Interviewer: One leucine on a loop of this target, a bacterial polymer-forming cytoskeletal protein, is touched by three different strands of a 65-residue minibinder.

The target sequence is: MLALLLPLLMLVQAGPATAGVSCHQINATGVGRGAPPQANDPPGLIRTVAQIRGGGLLQGTTEAAFQVTGVTPTGIAFAGDITFSPNRATLTVDLEGTLDLATGEFTASGDVSGATGKLDGATGTLTLAGVQNLLDSAGGFTETVSGEICVDLGGNART

The starting binder is: MSLEEVLREIIEKETGRSFDDYLVEIKRTPQGNYIVYVYDKENPDKPDFVLYIASNLELKAIYEI

Folding the sequences together gives this model.
């Protein structure tokens, strides 16, 4: 008399993942400097370049451009954009921020405004904060990059 | 050279105008550097530019508004 005793092992999967889009926390550091003007830059346009480390999706180089939009009691206000160039992608963020000329401290924040490659269709918000050495003729600075980027990496990786 | 003489040279070079057409507001940083707000006398509501000058009177940056 053979008794079949085992109920089928129930595989309970965790609830469904978000449909193709995943959100990634950014917590990176960067080291950068001033960059030379390009042809046809408006007067007073400020350009920078940086290397980003520990940023996961955003590790790589940056190029930024911003205009001075006003003053603060000890500094300037600015607006522009930064483009991250990680492996096989770009991500552009529109920035608004301030530079404190008494300390060299800066902050800037804003929303993703464009992306290419594996980051195509990305959305999110980033904050940059750091310190510029205002006595350095190269315009050297260090920064942190923090925030959240949401993107469908699986959909983009097929290209 | 004095700070005033340095500011005269910088402002006249940058603008092509007389230093006397401008007002300046000077703030000193804790490290002894200078933040200089440069106003056109005819449009004094906001600066035309901001200068960052080291304590040795070397011009380090110009921020055009």

What surrounds that leucine?

Designer: It is the target's Leu101, which forms a hydrophobic patch with Ile46, Val68, Ile76 and Leu99. The binder's Tyr63 rests there. Nearby, the binder's Tyr37 meets the target loop from Thr72 to Gly75, and its Lys60 reaches another loop at Leu135. All structures and outcomes here are computed rather than measured, so they may be mistaken.

Interviewer: Every substitution is in the binder, and each mutant is compared with the best design so far, the parent sequence. What about leucine in place of Tyr52, alanine in place of Lys60 and aspartate in place of Glu64?

Designer: That mutant ranks worse. Leu52 keeps the target's Leu134 but no longer reaches Leu101. Ala60 loses the hydrogen bond to the Leu135 backbone, and Asp64 only grazes Gly44, where glutamate packed. All three side chains shrink, and their effects can't be separated.

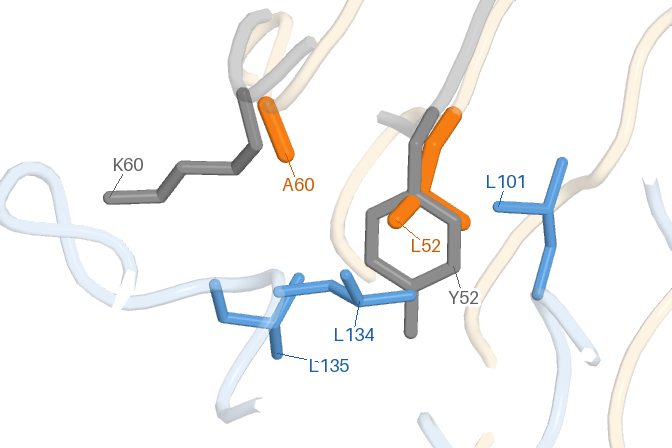
Leucine in place of Tyr52 and alanine in place of Lys60 near Leu101, Leu134 and Leu135, with old side chains gray, new ones orange and target residues blue. In every panel, a dashed line is a polar contact in that particular model; the text follows the consensus of the predictions, so the two can differ.

Interviewer: Tryptophan in place of Tyr37, with arginine in place of Lys60?

Designer: The pair is predicted to impair binding. Tyr37, on the second strand, lies against the target's Val71 and hydrogen-bonds to the backbone of Thr72, Pro73 and Gly75. Tryptophan is bulkier, lacks the hydroxyl and only skims that loop. Arg60 still touches Leu135, but without the hydrogen bond.

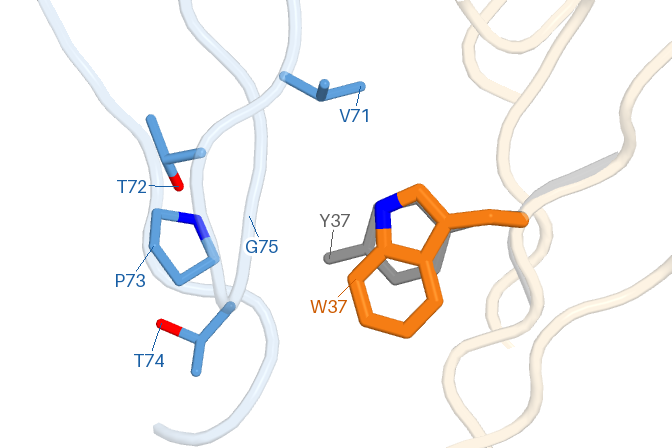
Tryptophan in place of Tyr37, beside target residues Val71 to Gly75.

Interviewer: Leucine in place of Tyr52 again, now with arginine in place of Ala61?

Designer: The modelled interface improves, and this becomes the parent sequence. Ala61, on the fourth strand, had no steady contact. Arginine lies along the target's Leu134 and hydrogen-bonds to the Asp136 backbone, which suits a long chain with a polar tip. Leu52 again gives up Leu101, so I suspect arginine brings the gain, though it isn't tested alone.

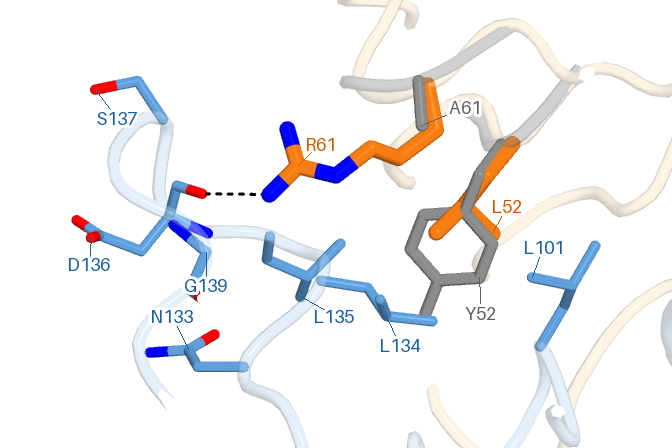
Leucine in place of Tyr52 and arginine in place of Ala61, near the target's Leu101, Leu134 and Asp136.

Interviewer: Alanine in place of Val6, and aspartate in place of Glu64?

Designer: This one ranks lower. Position 6, in the helix, has no steady target contact either way, though a smaller residue could loosen the binder's own packing. Asp64 loses its hold on the target's Gly44, and the binder's Ile65 slides from Val68 to Gly70 and Val71.

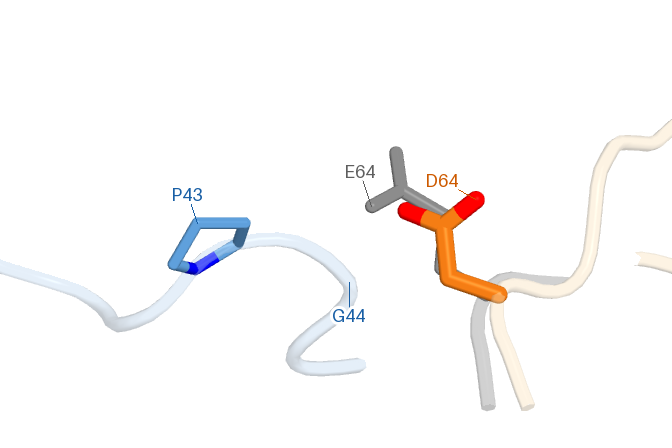
Aspartate in place of Glu64, near the target's Pro43 and Gly44.

Interviewer: Leucine in place of both Ile35 and Lys60, plus methionine in place of Tyr63?

Designer: It ranks far worse, and no reliable bound arrangement emerges. In the parent sequence, Ile35 covers the target's Thr74, Leu101 and Ala102, Lys60 holds Leu135, and Tyr63 spans the hydrophobic patch. Flexible methionine may be a poor substitute for a broad ring, but the other substitutions could matter too.

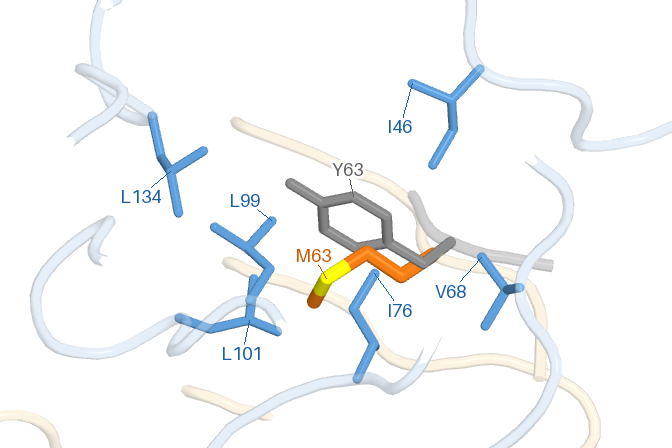
Methionine in place of Tyr63, laid onto the earlier design's pose among the target's Ile46, Val68, Ile76, Leu99 and Leu101.

Interviewer: How about lysine in place of Gln31, with aspartate in place of Glu64?

Designer: That is computed to be unfavorable. Gln31, in a loop, only brushed the target's Ala102, and lysine finds no lasting partner. Asp64 again falls short of Gly44, while the binder's Ile65 leaves Val68 for Gly70 and Val71.

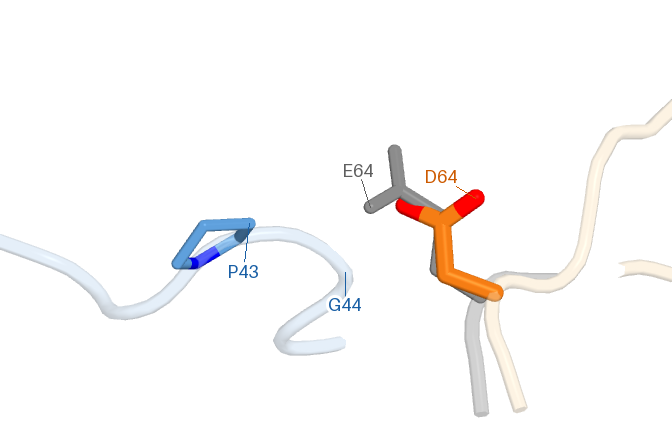
Aspartate in place of Glu64, with the target's Pro43 and Gly44.

Interviewer: Lysine in place of Ala54, alanine in place of Lys60 and aspartate in place of Glu64?

Designer: The modelled interface deteriorates. From its loop, Lys54 gains packing and a backbone hydrogen bond at the target's Leu135, taking over the bond that Ala60 cannot make. Yet Asp64 again loosens from Gly44, and the binder's Ile65 leaves Val68. That recurring shift may contribute.

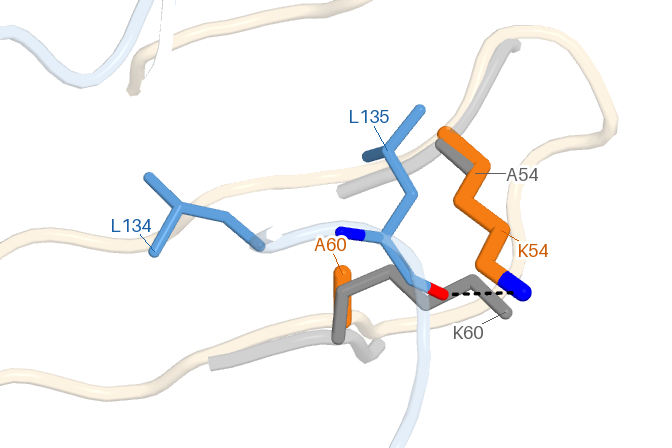
Lysine in place of Ala54 and alanine in place of Lys60, beside the target's Leu134 and Leu135.

Interviewer: Serine in place of Thr29, and arginine in place of Ile35?

Designer: Together they are predicted to impair binding severely. Ser29, on the first strand, still touches the target's Ala102. Arg35 keeps Leu101 and Ala102 but loses Thr74, and the neighboring binder residue Tyr37 loses its bonds to Thr72 and Gly75. A long, charged chain probably sits badly on this largely nonpolar spot.

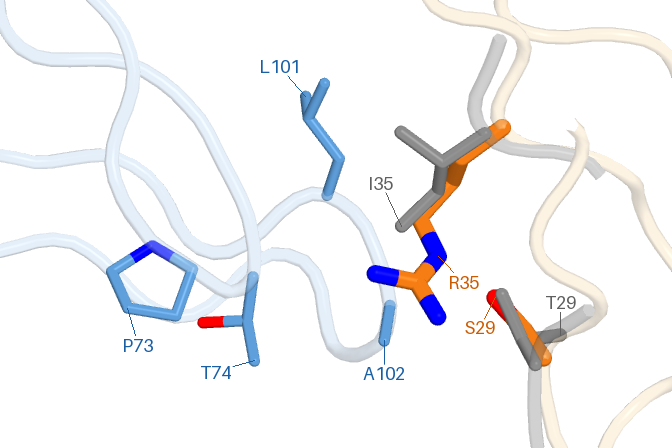
Arginine in place of Ile35 and serine in place of Thr29, near the target's Thr74, Leu101 and Ala102.

Interviewer: Lysine in place of Asn33, glycine in place of Arg61 and alanine in place of Tyr63?

Designer: This mutant ranks much lower, with no dependable pose to inspect. Asn33 had rested against the target's Leu135. Glycine removes the side chain that reached Leu134 and Asp136, and alanine is too small to cover the hydrophobic patch. Losing both large side chains is a plausible cause.

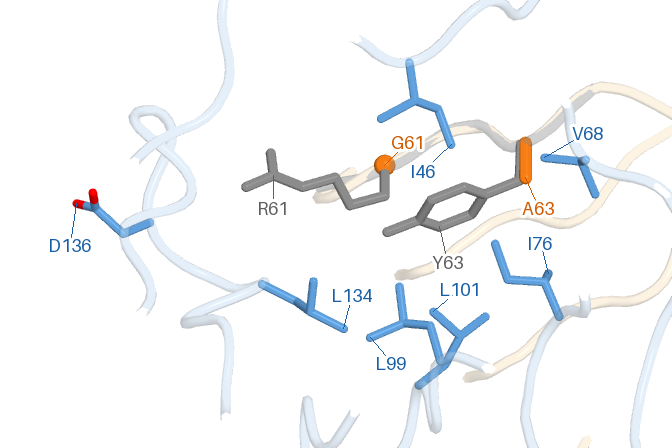
Alanine in place of Tyr63 and glycine in place of Arg61, laid onto the earlier design's pose near the target's Ile76, Leu101, Leu134 and Asp136.

Interviewer: Tyrosine in place of Lys27, lysine in place of Thr29 and valine in place of Tyr37?

Designer: The modelled interface deteriorates sharply. Lys29 keeps the target's Ala102 and Val37 keeps Val71, but valine's side chain cannot hydrogen-bond to the loop. Tyr27 also drops lysine's bond to the Pro73 backbone, and the binder's Ile35 loses Thr74. Nonpolar contact alone seems insufficient for this loop.

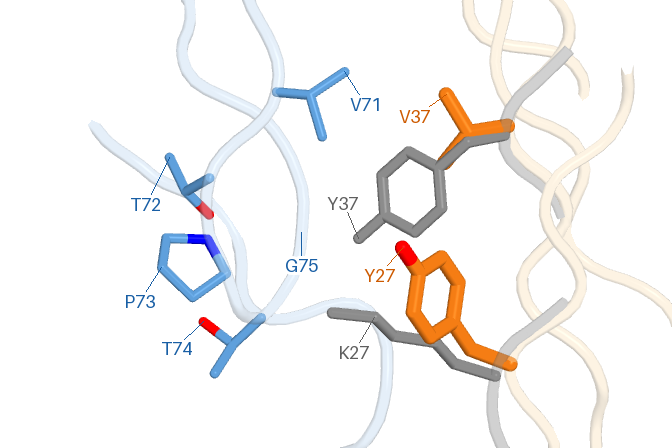
Valine in place of Tyr37 and tyrosine in place of Lys27, facing target residues Val71 to Gly75.

Interviewer: Serine in place of Ile35, leucine in place of Tyr37 and methionine in place of Arg61?

Designer: These are computed to be strongly unfavorable. Small, polar Ser35 hardly reaches the target's Leu101. Leu37 only grazes Val71 and forfeits the loop's hydrogen bonds. Met61, lacking arginine's polar tip, holds neither Leu134 nor Asp136. Any of these losses could contribute.

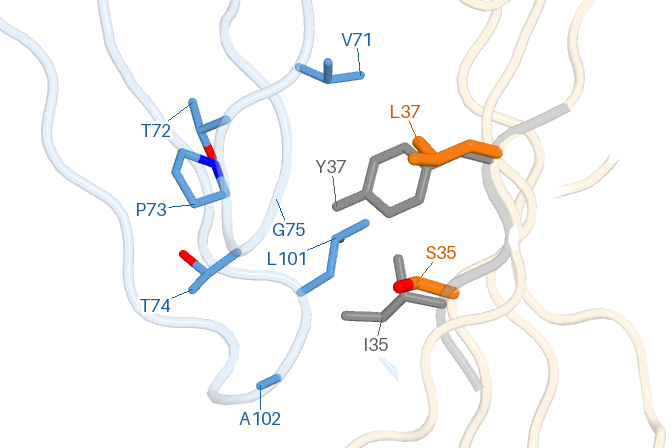
Leucine in place of Tyr37 and serine in place of Ile35, near the target's Val71, Thr74, Leu101 and Ala102.

Interviewer: Leucine in place of Ile35, with lysine in place of Ala54?

Designer: It ranks far lower, and the contacts don't explain the size of the drop. Leu35 touches the same target residues as isoleucine. Lys54 finds no steady partner, where alanine brushed Leu135, and the binder's Tyr63 and Ile65 both lose Val68. Isoleucine's branching near the backbone may suit the strand better, but that is conjecture.

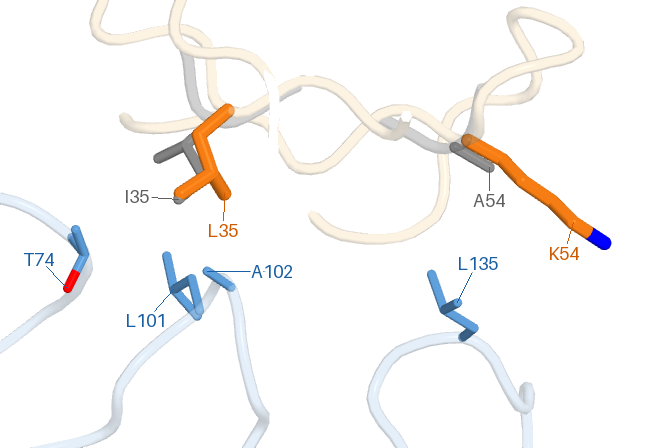
Leucine in place of Ile35 and lysine in place of Ala54, with the target's Thr74, Leu101, Ala102 and Leu135.

Interviewer: Arginine in place of Lys46, and alanine in place of both Pro47 and Lys60?

Designer: The combination is predicted to improve binding, and all three carry into the new parent sequence. The contacts offer no clear reason. Loop position 46 stays off the target, Ala47 touches Val71 more lightly than proline did, and Ala60 packs against Leu135 without lysine's hydrogen bond. That bond appears dispensable here.

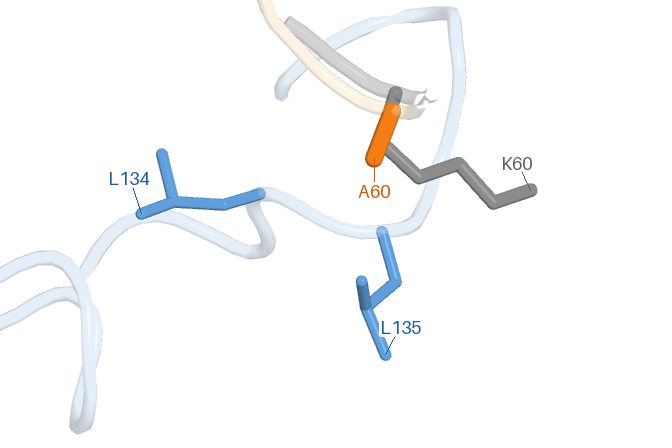
Alanine in place of Lys60, beside the target's Leu134 and Leu135.

Interviewer: Alanine in place of Asp48, and aspartate in place of Glu64?

Designer: The mutant ranks about the same, so the parent sequence stays. Position 48 has no steady target contact before or after. Asp64 again only skims Gly44, but this time the binder's Ile65 keeps its contacts. Any cost of aspartate seems to depend on the accompanying substitutions.

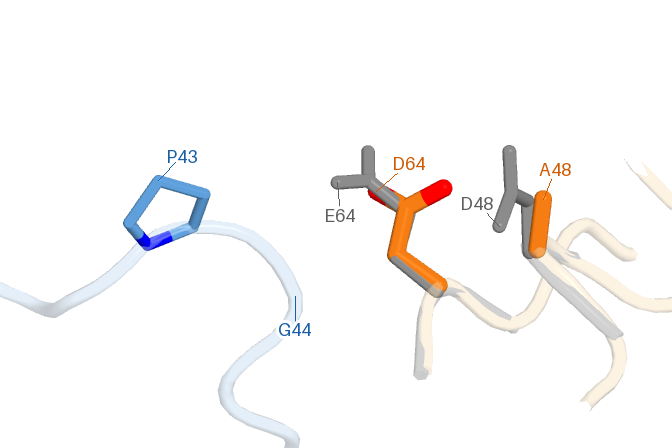
Aspartate in place of Glu64 and alanine in place of Asp48, with the target's Pro43 and Gly44.

Interviewer: Alanine in place of Gln31, and leucine in place of Pro44?

Designer: Predicted binding is essentially unchanged, and neither is kept. Both sit in binder loops. Position 31 loses only a faint touch on the target's Ala102, and position 44 stays clear of the target, so little at the interface changes.

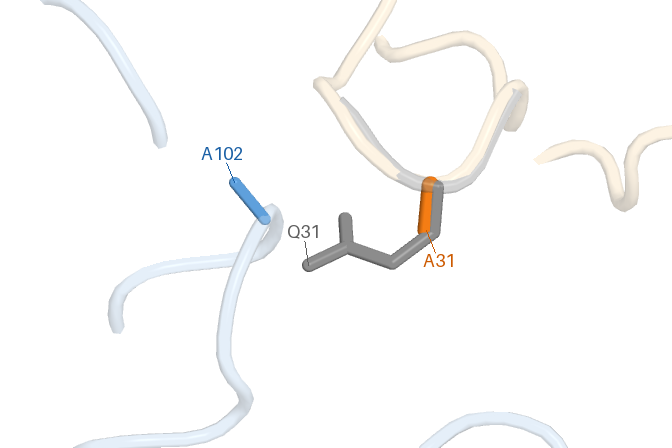
Alanine in place of Gln31, near the target's Ala102.

Interviewer: Glutamate in place of Tyr37, isoleucine in place of Val50 and glutamine in place of Arg61?

Designer: That set ranks worse. In this parent sequence, Tyr37 bonds to the target backbone all along Thr72 to Gly75. Glutamate, which cannot normally donate to backbone carbonyls, loses those bonds. Ile50 trades Ile76 for Val71, and Gln61 bonds to the Leu134 backbone but gives up arginine's packing and its link to Asp136.

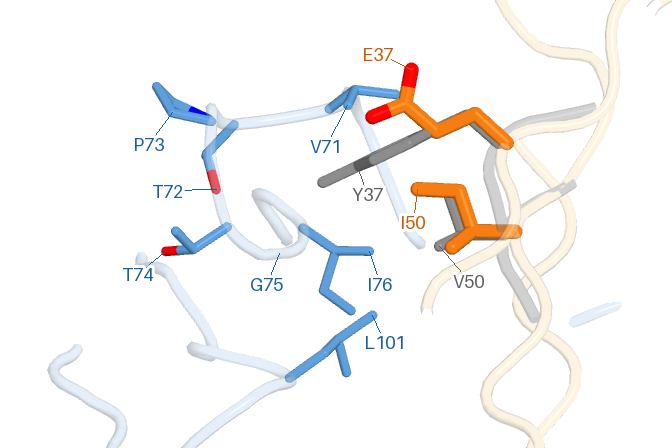
Glutamate in place of Tyr37 and isoleucine in place of Val50, near target residues Val71 to Ile76.

Interviewer: Isoleucine in place of Tyr63, and tryptophan in place of Glu64?

Designer: A large deterioration of the modelled interface follows. Of the target's hydrophobic patch, Ile63 keeps only Leu101, and Trp64 scarcely meets Gly44 or Val68. The binder's Tyr37 also loses its bonds to Pro73 and Thr74. Position 63 appears to need the ring's reach as well as hydrophobicity.

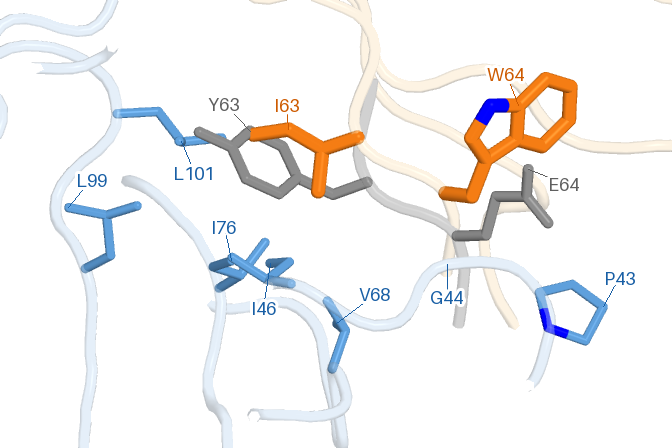
Isoleucine in place of Tyr63 and tryptophan in place of Glu64, near the target's Gly44, Ile46, Val68, Ile76 and Leu101.

Interviewer: Phenylalanine in place of Lys27, tyrosine in place of Ala60 and asparagine in place of Arg61?

Designer: This is computed to be highly unfavorable. Phe27 cannot bond to the target's Pro73, and the shorter Asn61 loses Leu134 and Asp136. Tyr60 still touches Leu135, but the binder's Asn33 no longer does, and its Tyr63 loses Val68 and Leu99. The disturbance seems to spread across the interface.

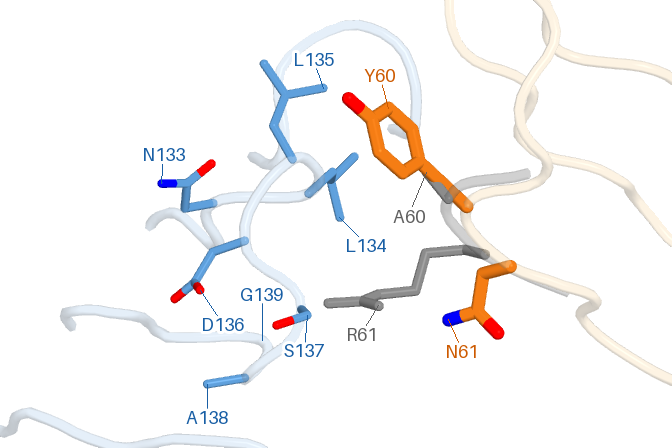
Asparagine in place of Arg61 and tyrosine in place of Ala60, beside target residues Asn133 to Gly139.

Interviewer: Which design comes out best overall?

Designer: The one carrying Arg46, Ala47, Leu52, Ala60 and Arg61. It ranks higher than the start, and its interface is predicted with confidence.

Its sequence is: MSLEEVLREIIEKETGRSFDDYLVEIKRTPQGNYIVYVYDKENPDRADFVLLIASNLELARIYEI

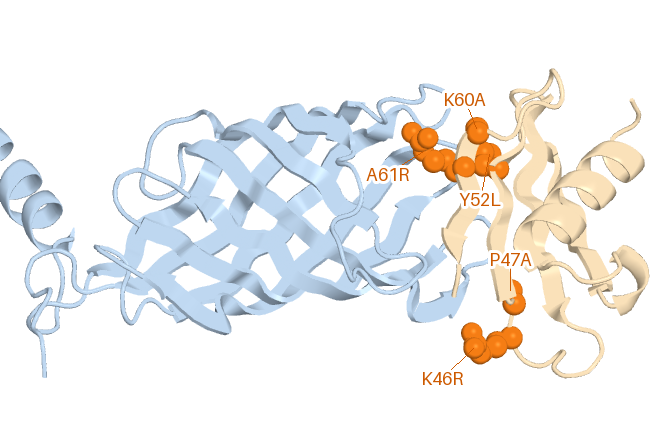
The whole final complex, with the target pale blue, the binder pale orange and side chains that differ from the start as orange spheres.

Interviewer: What does this target want from a binder?

Designer: The predictions favor a broad aromatic ring at binder position 63, covering the target's Ile46, Val68, Ile76, Leu99 and Leu101. They favor tyrosine at 37, supported by lysine at 27, to hydrogen-bond with the backbone from Thr72 to Gly75. Isoleucine suits 35, against Thr74, Leu101 and Ala102, and arginine suits 61, reaching Leu134 and Asp136. Leucine at 52 and alanine at 60 appear sufficient, and glutamate is the safer choice at 64.

They argue against nonaromatic residues at 63, losing the hydrogen bonds at 37, shortening 61, or replacing Ile35, even with leucine. Every mutant carries several substitutions, so these preferences are inferred from patterns across them.